# Exploring a nanobody's interface with a SpoVG family protein

A valine juts from the last helix of the target, a SpoVG family protein from Acidobacteriota, with small alanines around it. This helix, a neighbouring strand and a loop form the site facing the nanobody.

Target sequence: MQTTTQGDTLIVKISPNDAGNPPGKLADAELHFAEGPLSGLKMIGFAIWERRGGGGRNVTFPARQYSVNGERRSFALLRPIVDTNAQERVRDLILQAYAVHEAAL

Starting nanobody: QGQLVESGGGLVQPGGSLRLSCADAGSTFGESVLAWYRQAPGKERELVARITKGGSTAYADFVKGRFTISRDNAKSTLYLQMNSLKPEDTAMYYCARTDVSGGLVITYWGQGTRVTVSA

Co-folded model of the target and the binder:
């Protein structure tokens, strides 16, 4: 009965962009799934960016690129079903994890 | 891995104060980022305050100077001094220890202590 401490079901892995290339990228990020049907899997392809001009930080989601009539388009792989704020919760999770990663250095 | 145990919650009137404590017997206490989170009924868990191993602090905007986070590494204890409490501060308060290893950001949670602010 002890060690009642629970870990998160969605774990973020931060890989800092120490090389500085591309410019503006702070880190790559992954979501690791600790519970449920996705347990043991991860979703890769997130990136964390410093906005130019002090506009804060941004997260790009993994996306599929495609063309329609010669026009490039991008389709995020992790999309809301109904709640249009669902991506913001994931974005906030990743940004908070990055902040804690920085604080731990 | 240790055990996080919160205490100090209770019922208090608006404008009152409480001091929350979190004891952690884990071997990584002094090397970890520590935090308090809260969760009100029907709402998502949200950060209240965070403190690094070096003592640097960050607070959620809603705190507005009312709360102070601190740590005593010799006693392996994390504190949250809560002043000028408001009814909207009513929530379960959770101690959190975050370990970072190989880029993985892993947070461990206590069971929580209830804070109720009501007239």
């Amino acid at each position: 009965m002890q060690t009642t401490t629970q870990g998160d079901t969605l774990i973020v892995k931060i890989s800092p962009n120490d090389a500085g290339n591309p410019p503006g990228k702070l880190a790559d990020a992954e979501l690791h799934f600790a519970e449920g049907p996705l347990s043991g899997l991860k979703m890769i392809g997130f990136a964390i960016w410093e906005r130019r001009g002090g506009g804060g930080r941004n997260v790009t989601f993994p996306a599929r690129q495609y063309s329609v009539n010669g026009e490039r388009r991008s389709f995020a792989l992790l999309r809301p079903i109904v709640d249009t704020n669902a991506q913001e919760r994931v974005r906030d999770l990743i940004l908070q994890a990055y902040a804690v990663h920085e604080a731990a250095l | 891995q240790g055990q996080l145990v919160e205490s100090g919650g209770g019922l208090v009137q608006p404008g009152g104060s409480l001091r929350l404590s979190c004891a952690d017997a884990g071997s990584t206490f002094g090397e970890s980022v520590l935090a308090w989170y809260r969760q009100a009924p029907g709402k998502e868990r949200e950060l209240v305050a965070r403190i690094t191993k070096g003592g640097s602090t960050a607070y959620a905007d809603f705190v507005k100077g009312r709360f102070t986070i601190s740590r005593d590494n010799a006693k392996s204890t994390l504190y949250l001094q809560m002043n000028s409490l408001k009814p909207e501060d009513t929530a379960m308060y959770y101690c959190a220890r975050t370990d970072v290893s190989g880029g993985l950001v892993i947070t461990y949670w206590g069971q929580g202590t209830r804070v109720t602010v009501s007239a």

All structures and outcomes here are computed predictions, plausible but never checked by measurement. Numbering runs sequentially along each chain, without an antibody scheme. Each candidate is made from and compared with the working design, initially the starting nanobody.

## p.Arg50Ile/p.Gly103Gln

What happens when CDR2 loses an arginine and a CDR3 glycine becomes glutamine?

Prediction: The complex is strongly destabilized. Binder Arg50 originally grazes target Ala99 and Val100, while binder Gly103 hydrogen-bonds to target Ile14, backbone to backbone. The candidate cannot be placed reliably, so its contacts offer no explanation.

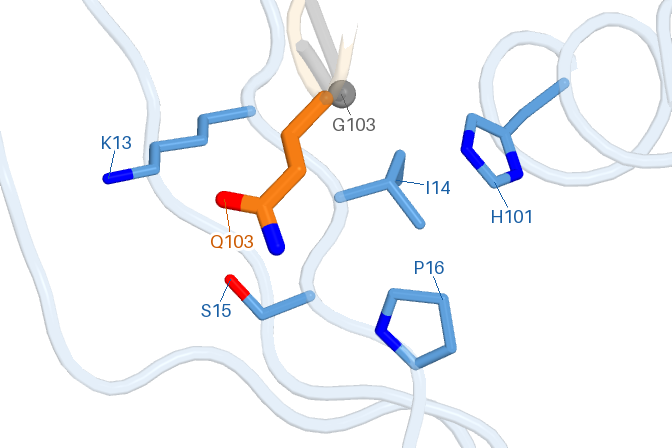
The change p.Gly103Gln, old residue in gray and new in orange, near target Lys13, Ile14 and His101 in blue. The close-ups each come from a single predicted structure, whose polar contacts are dashed; the text counts only contacts that most of the models share.

## p.Thr52Ile/p.Thr98Ile

What if two threonines facing the helix become isoleucines?

Prediction: Stability stays about level, and the working design stands. Binder positions 52 and 98 still meet target Ala103 and Val100, respectively, while binder Val105 loses target His101. Extra hydrophobicity here seems to bring no net gain.

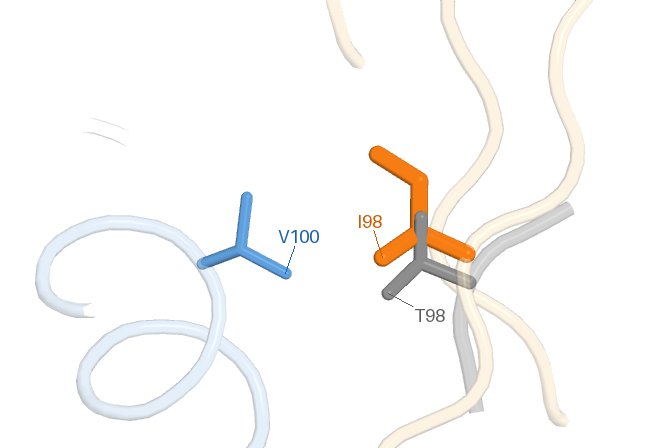
The change p.Thr98Ile beside target Val100.

## p.Val105Met/p.Tyr108His

How does CDR3 fare with methionine and histidine?

Prediction: A large destabilization is expected. Beforehand, binder Val105 pairs with the backbone of target Val12 and nestles against Ala97 and His101; binder Tyr108 rests on target Thr5. No dependable arrangement emerges afterwards, leaving the cause uncertain.

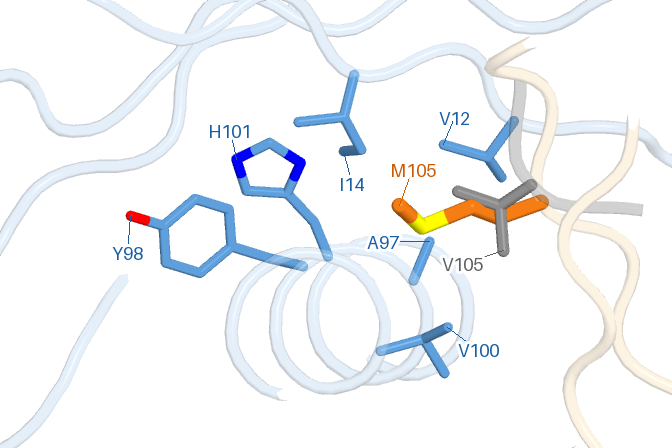
The change p.Val105Met among target Val12, Ala97 and His101.

## p.Val33Met/p.Thr107Lys

What do longer side chains at these CDR1 and CDR3 positions do?

Prediction: They destabilize the complex severely. Binder Val33 starts against target Val100 and Ala104, and binder Thr107 skims the target loop from Gln6 to Asp8. Crowding is conceivable, but the new complex is too uncertain to show it.

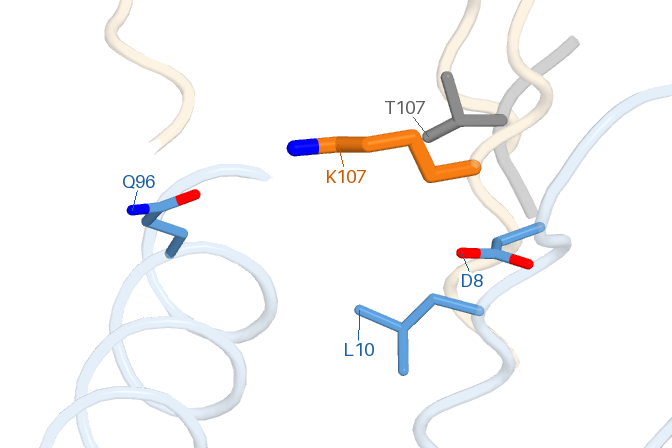
The change p.Thr107Lys near target Asp8, Leu10 and Gln96.

## p.Ala58Tyr/p.Ile106Arg

What follows from tyrosine in CDR2 and arginine in CDR3?

Prediction: The pair stabilizes the complex and enters the working design. Binder Arg106 lies against target Ile11 as isoleucine did, presumably using its hydrocarbon stem. Binder position 58 has no lasting target contact either way, so the contacts leave the gain unexplained.

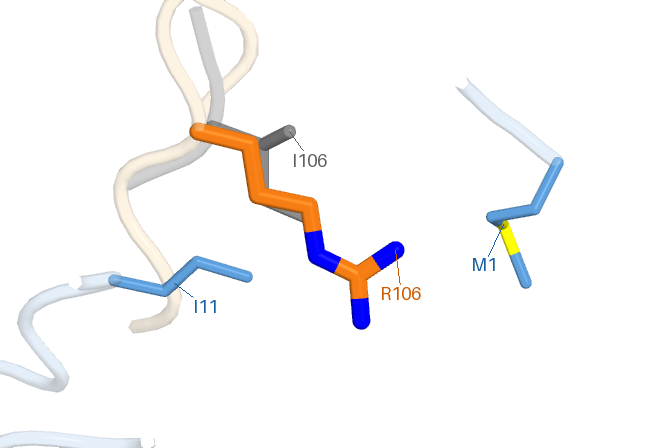
The change p.Ile106Arg with target Met1 and Ile11.

## p.Gly30Ser/p.Gly102Arg

What if two loop glycines acquire side chains?

Prediction: The complex is stabilized, and both changes carry forward. Binder position 30 makes no persistent contact, and 102 still only brushes target Lys13. Binder Arg106, however, gains a salt bridge to target Glu35 and a hydrogen bond to the backbone of Asp8. The benefit may be indirect, outweighing lost framework packing on target Arg89 and Asp8.

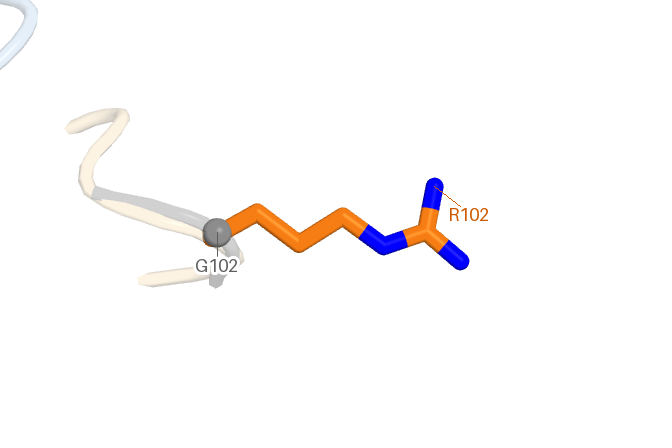
The change p.Gly102Arg, with no target residue near enough to draw.

## p.Leu104Glu/p.Tyr108Glu

How does the site respond to two glutamates in CDR3?

Prediction: This candidate destabilizes the complex. Binder Glu104 retains leucine's contacts with target Ile11 and Lys13, but Glu108 trades tyrosine's packing on target Gly7 for a glancing touch of Thr4. Binder Arg106 loses its polar links, and Thr107 its backbone bond to target Asp8. Negative charge may be unwelcome near the target's acidic residues.

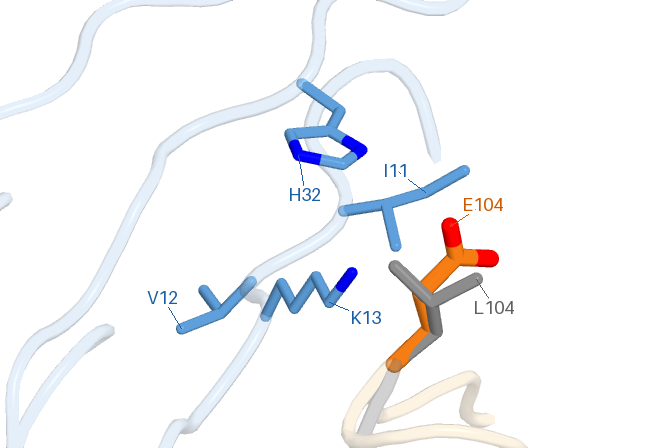
The change p.Leu104Glu beside target Ile11, Lys13 and His32.

## p.Val33Ile/p.Arg102Gly

What comes of enlarging position 33 while restoring glycine at 102?

Prediction: Destabilization follows. Binder Ile33 adds target Ala103 to its helix contacts, and position 102 still grazes target Lys13. Binder Arg106 releases target Asp8 and Glu35, suggesting that Arg102 helps shape the loop for those interactions.

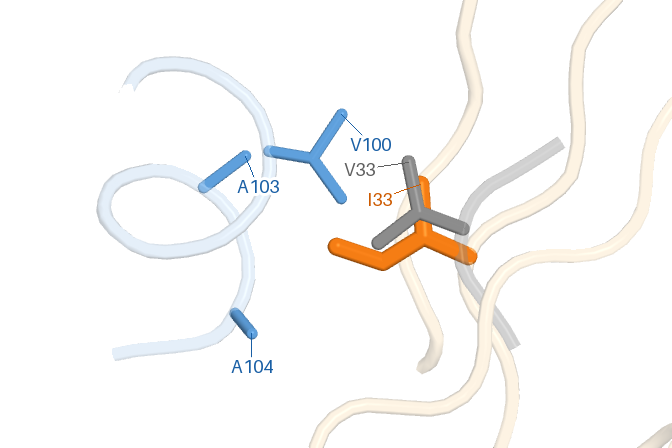
The change p.Val33Ile facing target Val100, Ala103 and Ala104.

## p.Gly103Leu/p.Val105Tyr

What does added bulk do where CDR3 pairs with the target strand?

Prediction: It destabilizes the complex. The backbone bonds survive, and binder Tyr105 additionally reaches target Ile14 and Val100 and hydrogen-bonds to His101. Yet binder Val33 and Val100 lose target Ala104, and binder Thr52 loses target Ala103. The ring may wedge the helix end away.

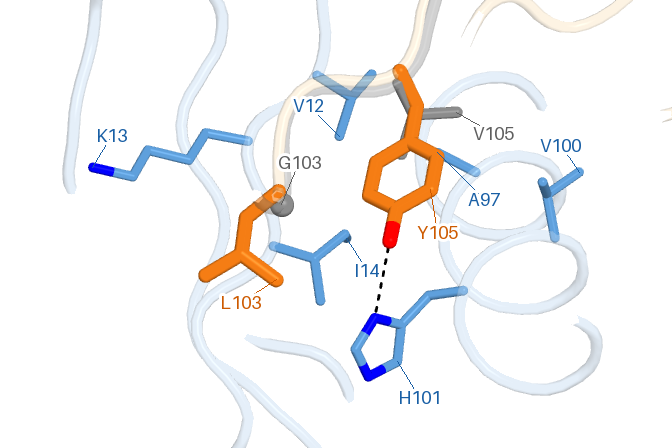
The changes p.Gly103Leu/p.Val105Tyr among target Val12, Ile14, Val100 and His101.

## p.Thr98His/p.Ser101Arg

How do histidine and another arginine affect CDR3?

Prediction: Together they stabilize the complex, and the working design adopts them. Binder His98 keeps threonine's contact with target Val100, while position 101 remains without a steady partner. Binder Val33 shifts from target Val100 to Ala103, and binder Val105 from target His101 to Val100. A better seat on the helix may offset the lost bond between binder Arg106 and target Asp8.

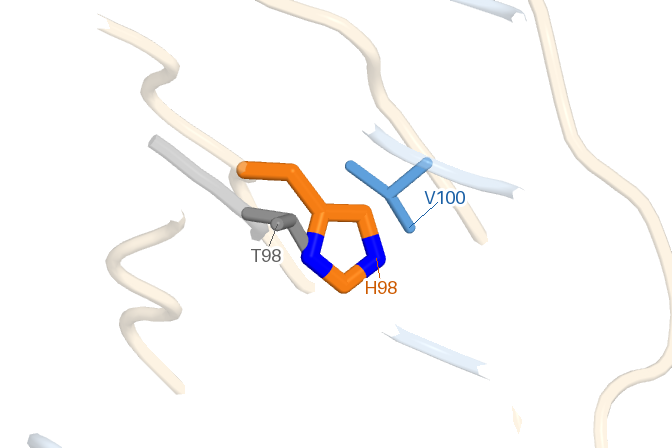
The change p.Thr98His next to target Val100.

## p.Arg50Val/p.His98Tyr

What if position 50 shrinks while 98 grows?

Prediction: The modelled complex is greatly destabilized. Binder Tyr98 still meets target Val100, but binder Val50 lacks arginine's light touch on the helix, and binder Tyr37 leaves target Gln96. Either change could be responsible, though both candidates replacing Arg50 fare very poorly.

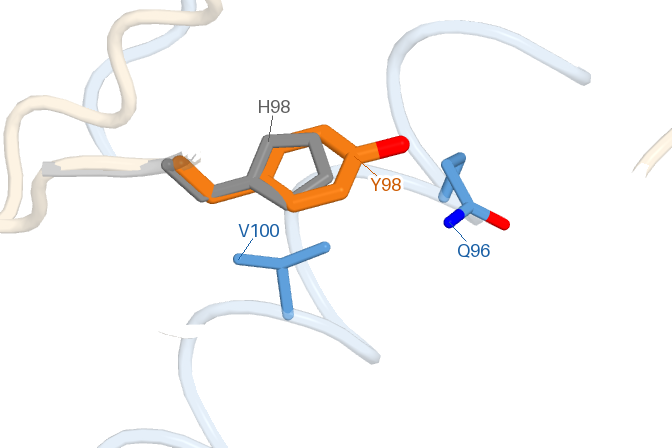
The change p.His98Tyr near target Gln96 and Val100.

## p.Val33Ile/p.Gly103Leu

How do these previously tried changes behave together?

Prediction: Stability is essentially unchanged, and neither is kept. Binder Ile33 adds target Val100; binder Leu103 leans on target Lys13 and preserves the backbone bond to Ile14. Binder Arg106 gains polar links, while binder Val100 loses target His101. This tolerance suggests that their earlier partners, p.Arg102Gly and p.Val105Tyr, drove those losses, although the working design now differs.

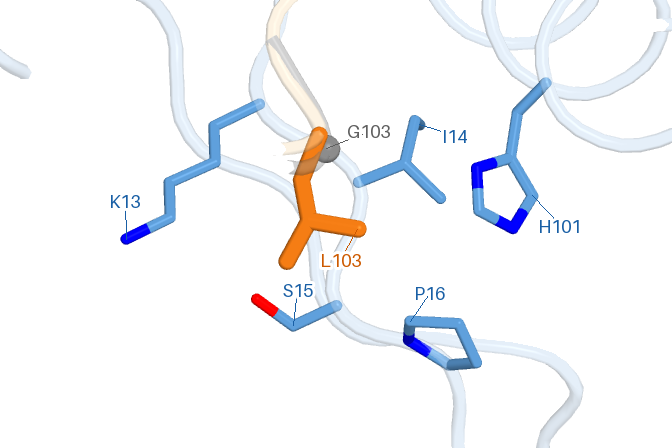
The change p.Gly103Leu alongside target Lys13, Ile14 and His101.

## p.His98Thr/p.Arg106Glu

What happens with threonine back at 98 and the charge reversed at 106?

Prediction: The pair is expected to destabilize the complex. These binder positions still contact target Val100 and Ile11, respectively, so lost packing is no explanation. Glutamate might be repelled by target Asp8 and Glu35, but removing histidine may also matter.

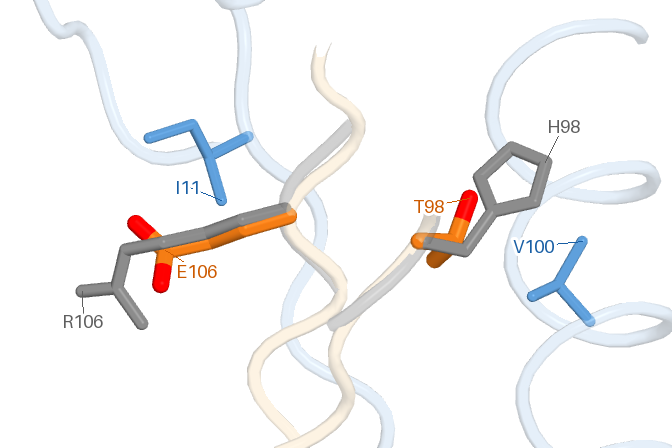
The changes p.His98Thr/p.Arg106Glu with target Val100 and Ile11.

## p.His98Ile/p.Thr107Tyr

What about isoleucine facing the helix and tyrosine facing the loop?

Prediction: The complex loses stability. Binder Ile98 stays on target Val100. Binder Tyr107 forms a backbone bond with target Asp8, but binder Trp109 loses its hydrogen bond there. Binder Glu44 gains a salt bridge to target Arg89 while approaching the like-charged Asp83. These mixed shifts single out no cause.

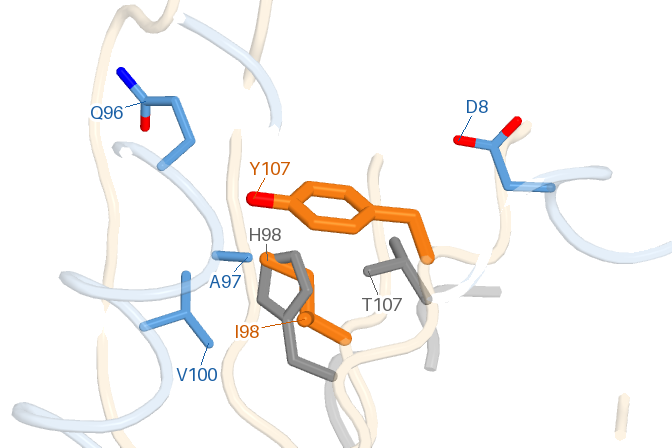
The changes p.His98Ile/p.Thr107Tyr near target Asp8, Gln96 and Val100.

## p.Thr52Ser/p.Leu104Thr

What is the effect of trimming two side chains?

Prediction: The complex is neither appreciably stabilized nor destabilized, and the working design remains. Binder Ser52 now only skims target Ala103, and binder Thr104 gives up leucine's packing against target Lys13 and His32. Those contacts appear dispensable.

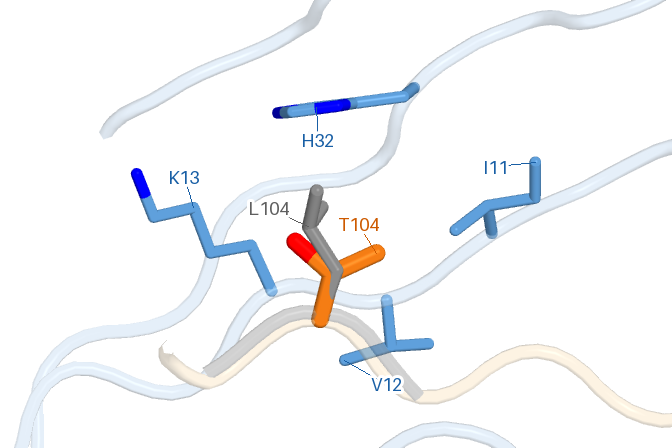
The change p.Leu104Thr by target Ile11, Lys13 and His32.

## p.Val105Ser/p.Tyr108Leu

How do serine at 105 and leucine at 108 compare?

Prediction: They sharply destabilize the complex. Binder Ser105 keeps the backbone bond to target Val12 but loses Ala97 and Val100. Binder position 108 only grazes the target loop before and after, so lost hydrophobic packing at 105 is the likelier cause.

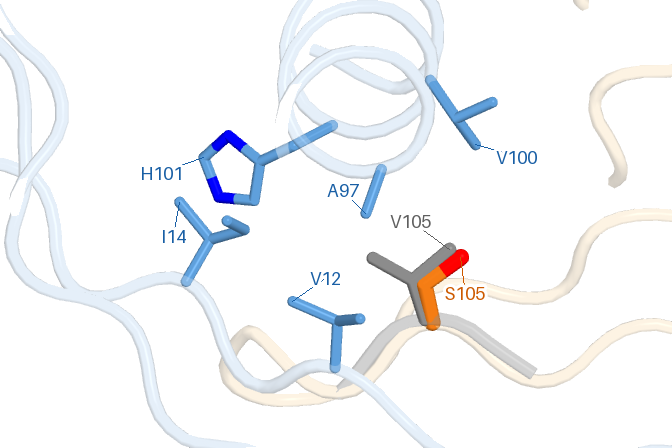
The change p.Val105Ser amid target Val12, Ala97 and Val100.

## p.Gly103Thr/p.Arg106Ile

What if threonine occupies 103 and isoleucine returns to 106?

Prediction: The result is a destabilized complex. Binder Thr103 retains the bond to target Ile14 and adds packing on Lys13, while binder Val100 loses target His101. Binder Ile106 still covers target Ile11. Losing arginine's charge may hurt, as may a branched side chain at 103.

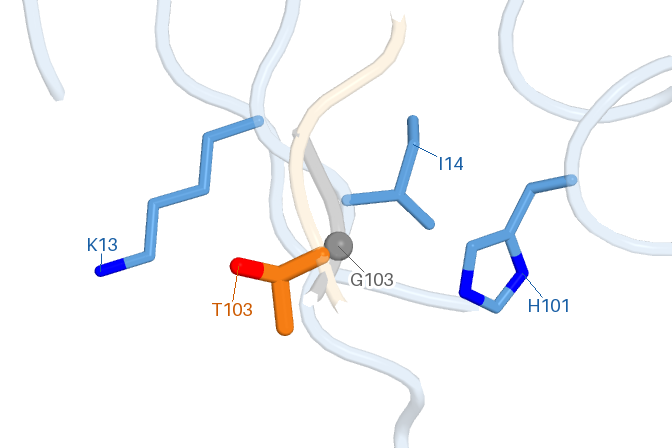
The change p.Gly103Thr beside target Lys13, Ile14 and His101.

## The resulting nanobody

The best design carries p.Gly30Ser/p.Ala58Tyr/p.Thr98His/p.Ser101Arg/p.Gly102Arg/p.Ile106Arg. Its complex is predicted to be far more stable than the starting one, with a confidently modelled interface.

Final sequence: QGQLVESGGGLVQPGGSLRLSCADAGSTFSESVLAWYRQAPGKERELVARITKGGSTYYADFVKGRFTISRDNAKSTLYLQMNSLKPEDTAMYYCARHDVRRGLVRTYWGQGTRVTVSA

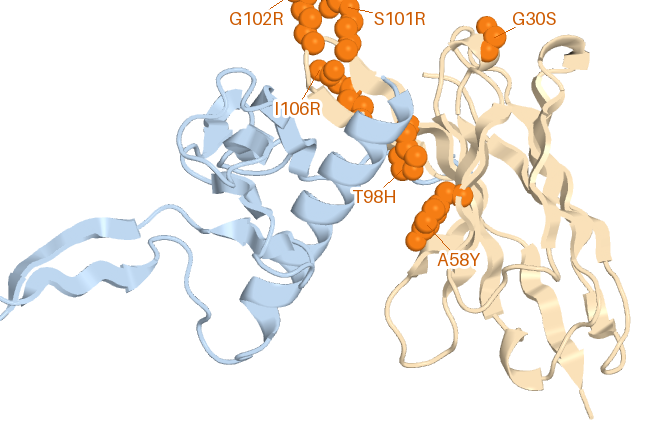
The whole final complex, with the target pale blue, the binder pale orange and side chains that differ from the start as orange spheres.

## What does this target want from a binder?

The predictions favor a CDR3 whose backbone at 103 and 105 pairs with target Ile14 and Val12. Binder position 105 appears to need a compact hydrophobic side chain: valine fits against target Ala97 and Val100, whereas candidates with serine, methionine or tyrosine lose stability. Binder Val33, His98 and Val100 cover the helix with modestly sized side chains. From the framework, Tyr37 rests on target Gln96, and binder Trp109 hydrogen-bonds to target Asp8.

They also favor arginine at binder 106, lying over target Ile11 near acidic residues, and arginines at 101 and 102 despite little direct contact. Binder positions 52 and 104 tolerate smaller side chains, and 103 can accept leucine.

The predictions argue against replacing binder Arg50 or Tyr108, adding glutamates to CDR3, or combining methionine at 33 with lysine at 107. Because every candidate pairs two changes, each single-position preference remains an inference.